The target is the disulfide bond formation protein of Brevibacillus choshinensis.

Target sequence: SSQDSKIVYVFSDSCGYCQTFRPTLETVLQEYPQTSVERLDIREERDLKEALRLGAEATPTIFVVRDGTVMDKLEGDVAEAVLRSFFQKKS

Starting binder: KEEFIKKMVKKIANGEDVSELLELDEEEMEEFVEDAMEYIKENIGEEVLKKMAGKLELTKAAYKEQKKEMQ

Predicted structure:
Amino acid sequence: SSQDSKIVYVFSDSCGYCQTFRPTLETVLQEYPQTSVERLDIREERDLKEALRLGAEATPTIFVVRDGTVMDKLEGDVAEAVLRSFFQKKS
Amino acid sequence: KEEFIKKMVKKIANGEDVSELLELDEEEMEEFVEDAMEYIKENIGEEVLKKMAGKLELTKAAYKEQKKEMQ
């Protein structure tokens, strides 16, 4: 079987509040080392356009994308437990 | 002014249409973002400001892309 879905992480390093989410995400990702993660920095025009196409309304936002289709979205600087639950739903 | 900020902050929080922001030029948009953050900090609270900062940053980025297209 395959895990064809990927995680798309929408972020910006220019927002101090957005920076607090990064270590939370990195901690959870250690538990899912096979997960493909695409990072979109909204300060980059190309990344911003892709984030908006996926339906981002805030940073940080995590999307689960399968075959180009958004399957799920988690918005905001959420606690580690919330993020872990989100990833468990996809495994 | 304050009414506009309150209106737009509510719309941004709820994911509503904010095309009214396109009536602002870039300098006014920068001022709006600063005023919105100050409004939230003073009238609602720091925890809400933390949540809204990401929404405001994306709103400003989207505004800039839309303005380029209008030129």
């Amino acid at each position: 079987s395959s895990q064809d879905s990927k995680i798309v992480y929408v972020f910006s390093d220019s927002c101090g509040y957005c920076q607090t989410f990064r270590p939370t995400l990195e901690t959870v990702l250690q538990e899912y080392p096979q997960t493909s993660v695409e990072r979109l920095d909204i300060r980059e025009e190309r990344d911003l356009k892709e984030a908006l196409r996926l339906g981002a309304e805030a940073t940080p936002t995590i999307f689960v994308v399968r075959d180009g289709t958004v399957m799920d979205k988690l918005e905001g600087d959420v606690a580690e437990a919330v993020l872990r639950s989100f990833f468990q739903k996809k495994s | 002014k304050e009414e506009f900020i309150k209106k737009m902050v509510k719309k941004i929080a709820n994911g509503e249409d904010v095309s009214e922001l396109l009536e602002l030029d870039e300098e006014e948009m920068e001022e709006f973002v600063e005023d919105a953050m100050e409004y939230i900090k003073e009238n609602i609270g720091e925890e809400v400001l933390k949540k809204m900062a990401g929404k405001l940053e994306l709103t400003k980025a989207a505004y800039k892309e839309q303005k380029k297209e209008m030129q």

All structures and binding effects here are computed predictions that await experimental testing.

Trial 1 makes the replacement L58F in the starting binder, the first reference. In the binder's fourth helix, L58 lies against target I42, L52, A56, E57 and A58. For binding, L58F is predicted to be slightly beneficial. The ring keeps these contacts and adds target L48, probably filling this largely nonpolar patch more fully. This design becomes the reference.

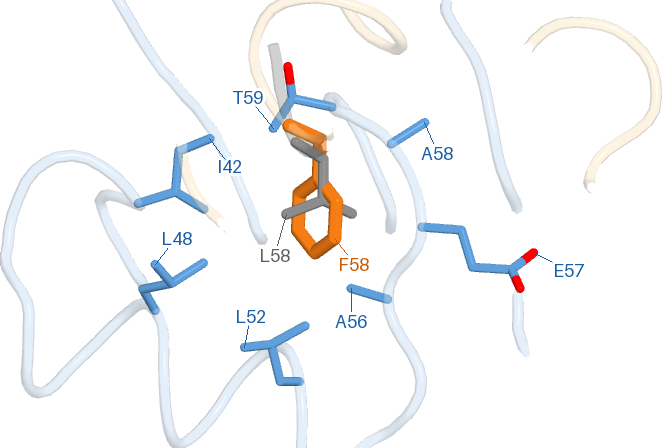
L58F, with the old side chain gray, the new one orange, and target residues including I42, L48 and L52 blue. Each close-up shows one of several predicted models, with close polar atoms joined by dashes; some don't hold up in repeat predictions, and the text doesn't count them.

Trial 2 is F58Q+E65L. F58 occupies that patch, while binder E65 forms a salt bridge with target K49 near the like-charged target E45. Carrying both replacements, the binder is predicted to interact far more weakly than the reference. No reliable bound arrangement emerges. Putting a polar amide in the nonpolar patch is a plausible cause, though the two effects are not separated.

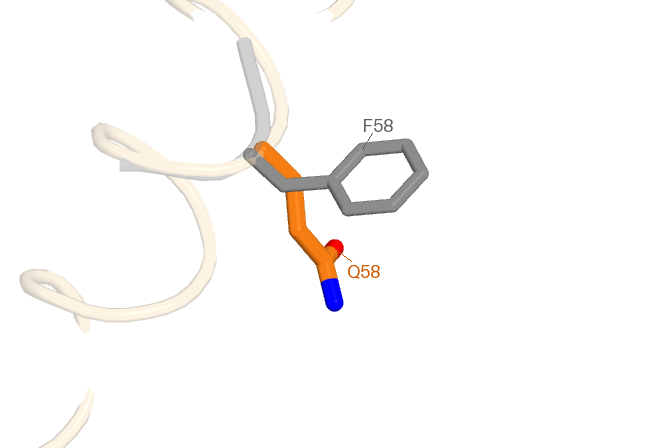
F58Q, with the old binder overlaid on the new pose and no target residue near enough to draw.

Trial 3 is A62V+Y63W. A62 only grazes target L48 and L52, and binder Y63 has no lasting target contact. The pair seems to help predicted binding and is carried forward. V62 still just brushes those leucines, W63 stays off the target, and binder E65 loses target K49, so the contacts do not explain the gain.

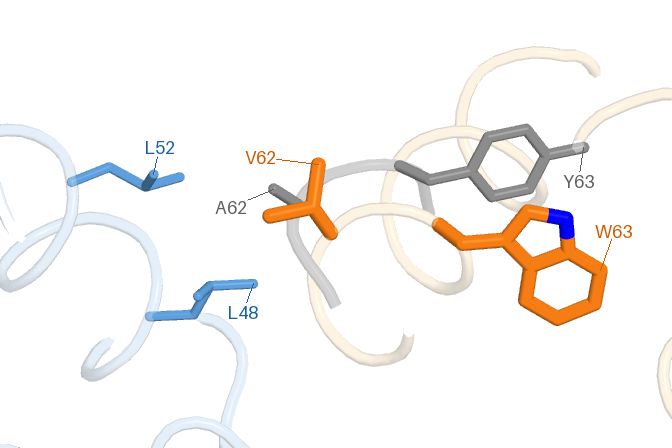
A62V+Y63W, with target L48 and L52.

Trial 4, K55Q, replaces a lysine that forms a salt bridge with target E75. Placed in the reference, it shifts predicted binding unfavorably. Q55 merely skims target A58 and T59. Binder G54 gains a backbone hydrogen bond to target T59, but binder M37, E46 and L49 lose target Y17. Removing the charge may let the helix settle differently.

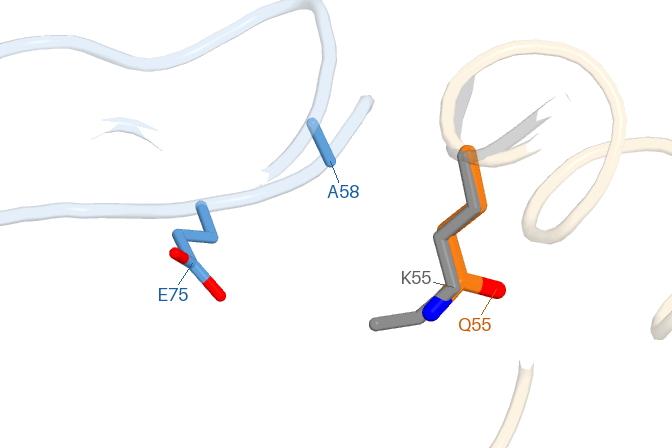
K55Q, with target A58 and E75.

Trial 5, K55Y+A61I, changes the same lysine and an alanine resting on target I42 and L48. The combination is predicted to be strongly detrimental. Y55 meets target E57 and A58 and hydrogen-bonds to target E75, while I61 keeps only I42. Contacts with target Y17 and C18 are lost elsewhere. Either lost charge or added bulk could be responsible.

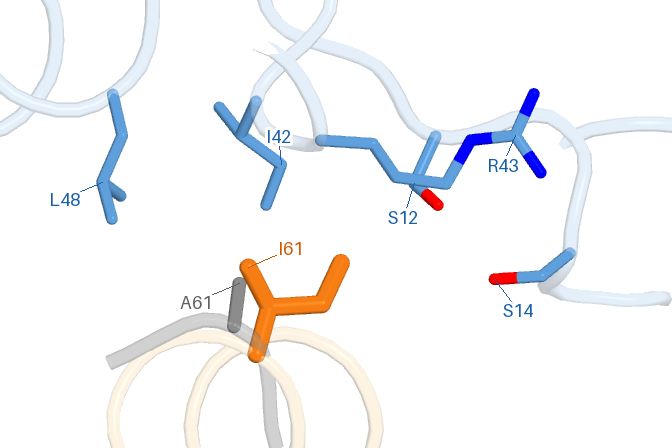
A61I, with target residues including I42, R43 and L48.

Trial 6, Q66L, changes a fourth-helix residue with no stable target contact. The modelled interaction roughly matches that of the reference, which is kept. L66 also stays clear of the target, probably leaving its nonpolar surface unused. Binder K68 loses its salt bridge to target E45 at little apparent cost.

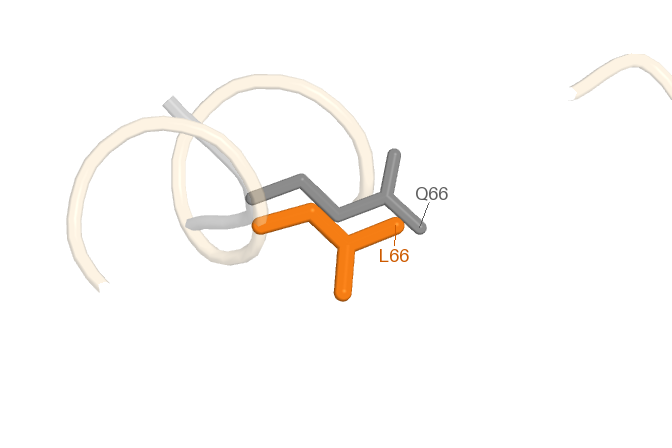
Q66L, with no target residue close enough to show.

Trial 7 is I44E+E65L. I44, in the third helix, makes no regular target contact, and E65 sits against target E45 and L48. The pair seems to help computed binding and enters the reference. Binder E44 remains off the interface, while L65 touches target E45, L48 and K49. Leucine plausibly removes repulsion between acids and improves packing, although its share is not isolated. The gain comes despite binder K55 losing its salt bridge to target E75.

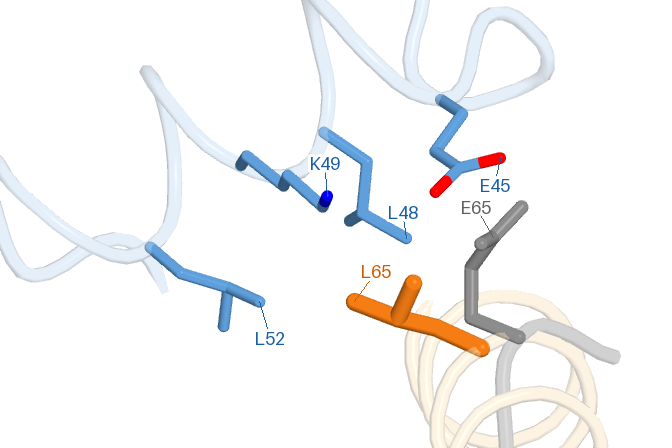
E65L, with target E45, L48, K49 and L52.

Trial 8 is E57L+A61F. Binder E57 hydrogen-bonds to target S14, and A61 rests on target I42 and L48. The pair leaves predicted binding about where it was and is not adopted. L57 touches target C18, F61 meets target I42 and R43, and binder K55 regains target A58 and E75. These contacts may offset the lost hydrogen bond.

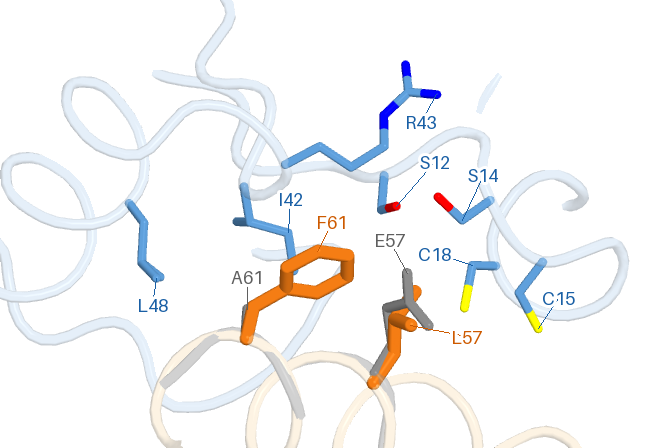
E57L+A61F, with target residues including S14, C18, I42 and R43.

Trial 9, E57T+L65E, changes the same partner of target S14 and the leucine lying along target E45, L48 and K49. The predicted effect on binding is detrimental. T57 touches target C15 without bonding to S14, and E65 again puts negative charge beside target E45. Renewed repulsion would fit trial 7, though the missing hydrogen bond may also contribute.

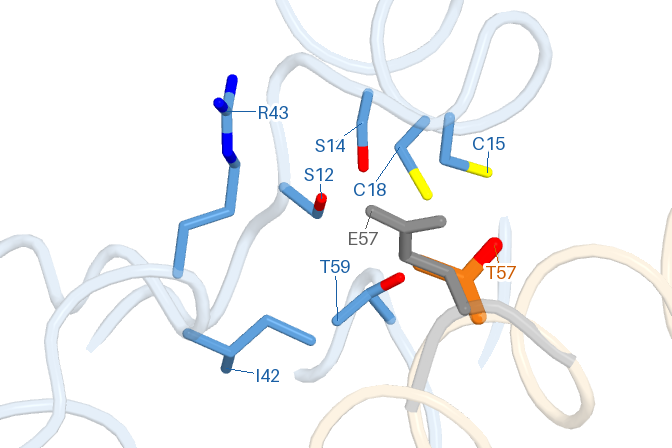
E57T, with target residues including S14, C15 and C18.

Trial 10, F58L+V62A, restores two starting residues. F58 covers the nonpolar patch, and V62 now rests against target L52. With both reverted, the modelled interaction is weaker than that of the reference. L58 lacks the ring's contacts with target L48 and L52, while A62 still reaches L52. Poorer filling of the patch is a likely reason, consistent with trial 1.

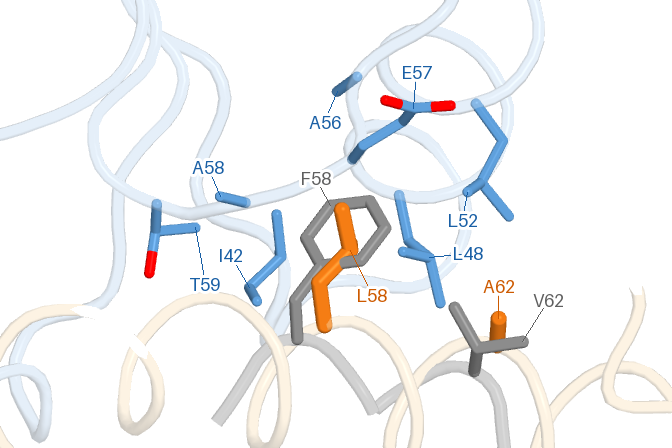
F58L+V62A, with target residues including I42, L48 and L52.

Trial 11 is E3A+G15P, in the binder's first helix and a loop, where neither residue consistently touches the target. The pair seems to hurt predicted binding. A3 stays away, P15 reaches target E57, and binder E16 gains target L52 as binder V62 loses it. Exchanging flexible glycine for rigid proline may reshape the loop and disturb the fit.

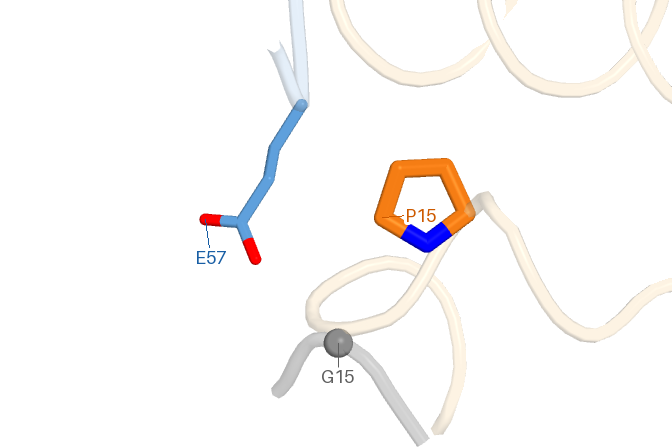
G15P, with target E57 and the old binder overlaid on the new pose.

Trial 12 is L49W+L65N. Binder L49 leans on target Y17, and L65 on target E45, L48 and K49. Together the replacements shift computed binding unfavorably. W49 keeps Y17, but binder E46 and K50 lose it, and N65 retains only target L48. Tryptophan may crowd its neighbors, while asparagine may be too polar to stand in for leucine.

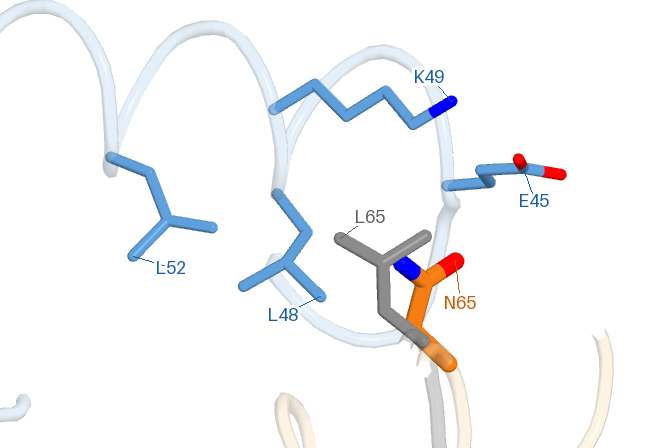
L65N, with target E45, L48, K49 and L52.

Trial 13, L49M+A53I, changes two residues that both touch target Y17. For binding, the pair is expected to be detrimental. I53 holds that contact, but M49 does not, and binder E46 loses its hydrogen bond to Y17. Binder A61 also leaves target I42 and L48, suggesting that the helix is displaced.

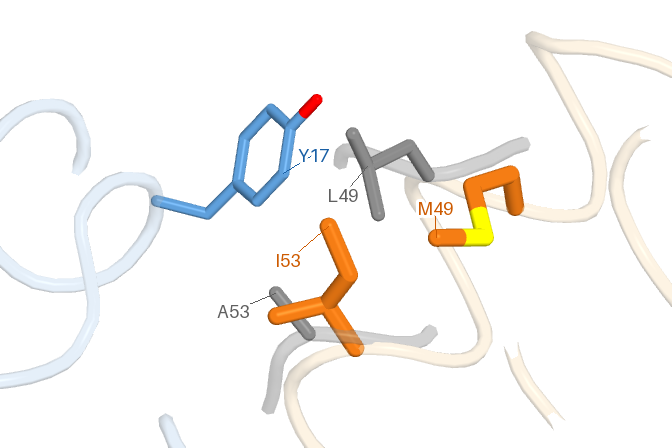
L49M+A53I, with target Y17.

Trial 14 is A53F+V62L, at positions touching target Y17 and L52, respectively. Carrying these, the binder has a far weaker predicted interaction than the reference. F53 touches target C15 as well as Y17, and L62 keeps L52. The contacts alone do not explain the drop, though the larger side chains may fit poorly in tight spaces.

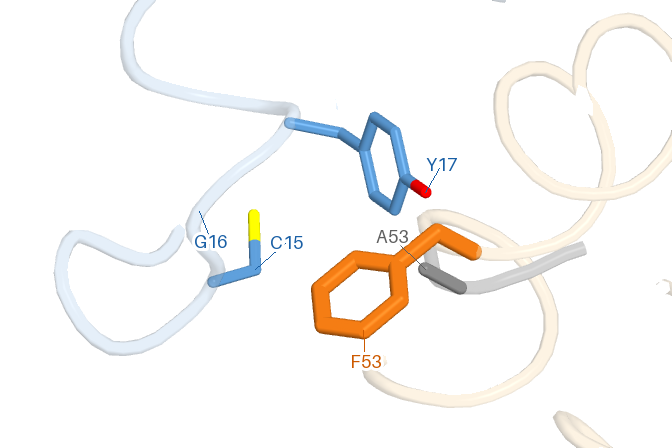
A53F, with target C15, G16 and Y17.

Trial 15 is G54L+E57N. Binder G54 makes a backbone-to-backbone hydrogen bond with target T59, and binder E57 bonds to target S14. The pair seems to hurt modelled binding. L54 touches target Y17 and C18 but loses the backbone bond. N57 hydrogen-bonds to target S12 and S14 and touches target C15 and C18. Glycine probably permits a close backbone approach that these new contacts cannot make up for.

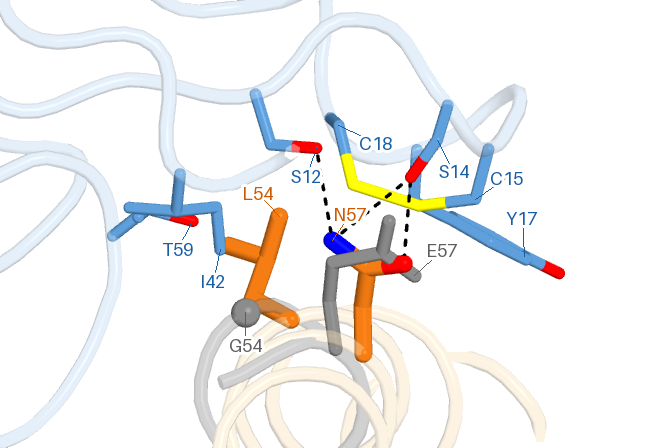
G54L+E57N, with target residues including S14, Y17, C18 and T59.

Trial 16 is L49N+E69Q. Binder L49 lies against target Y17, while E69 only grazes target K49. In the reference, the pair moves predicted binding in an unfavorable direction. Both new residues keep those contacts, but binder E46 loses its hydrogen bond to Y17, as in every trial replacing L49. Leucine's shape may best support this cluster.

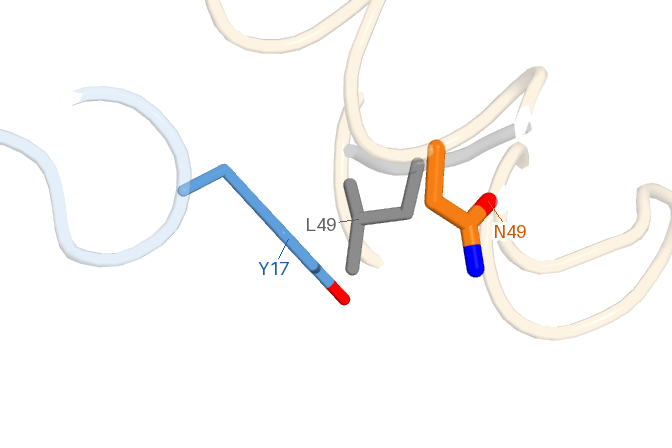
L49N, with target Y17.

Trial 17 is E23G+V48E, in the binder's second and fourth helices, where neither residue has a persistent target contact. The predicted effect is about neutral, and the reference stays. The new residues do not engage the target either, which probably explains the tolerance.

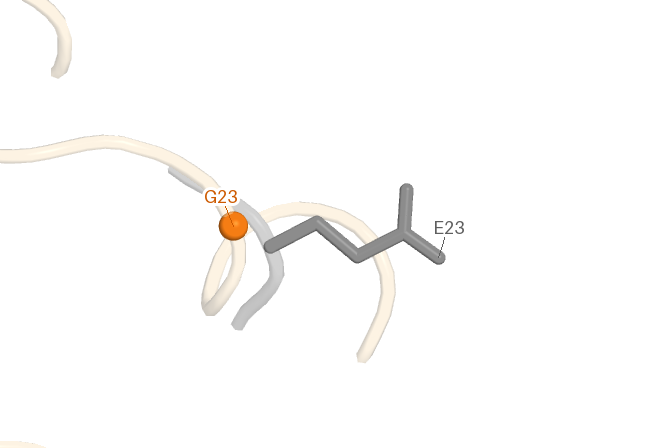
E23G, with no target residue within drawing range.

Trial 18 makes E3A alone, at a position off the interface. The computed interaction approximately matches that of the reference, and the replacement is not kept. A3 finds no target partner, though binder K55 gains contact with target A58. This points to G15P as the likely source of the loss in trial 11.

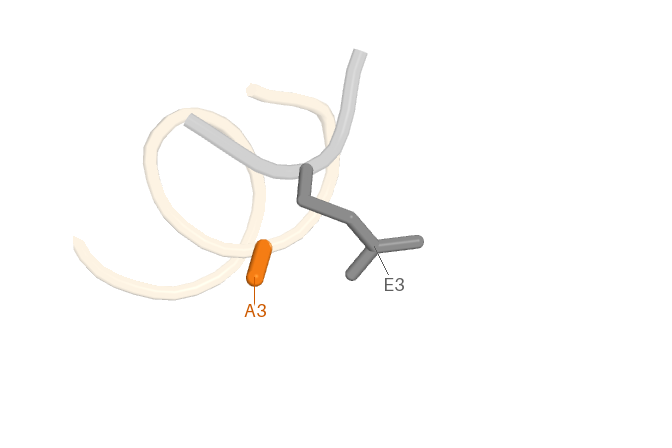
E3A, with no target residue near enough to appear.

The best design is that of trial 7, carrying I44E+L58F+A62V+Y63W+E65L. It is predicted to bind far better than the start, with moderate confidence in the modelled interface.

Final binder: KEEFIKKMVKKIANGEDVSELLELDEEEMEEFVEDAMEYIKENEGEEVLKKMAGKLEFTKAVWKLQKKEMQ

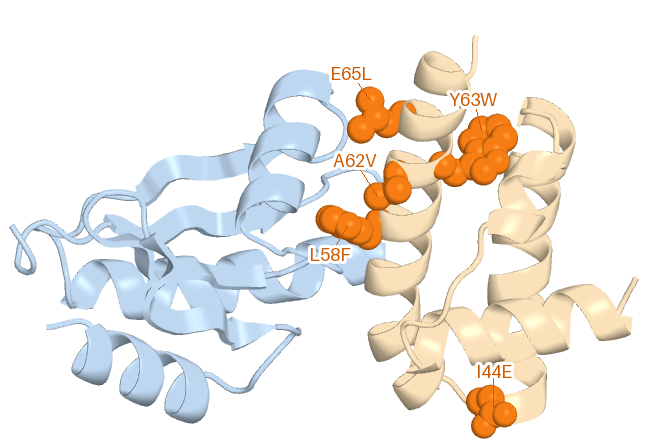
The final complex, with the target pale blue, the binder pale orange, and side chains that differ from the start as orange spheres.

The predictions favor an interface carried by the binder's fourth helix. An aromatic F58 covers the patch around target I42, L48 and L52, slightly better than leucine, flanked by a small A61 and a modest V62. A nonpolar L65 appears preferable to an acid beside target E45, which instead pairs with binder K68. Earlier in the helix, binder E46 hydrogen-bonds to target Y17 while binder L49, K50 and A53 pack against it. Glycine at binder position 54 allows the backbone bond to target T59, and binder E57 bonds to target S14. Lysine is favored over glutamine at binder position 55, even though its salt bridge comes and goes.

The predictions discourage polar residues at binder positions 58 and 65, bulk at 53 and 54, replacing L49, and proline at 15. These warnings come from paired replacements, so each is tentative. Overall, the models favor nonpolar side chains sized to their sites, and extra contacts alone do not ensure better predicted binding.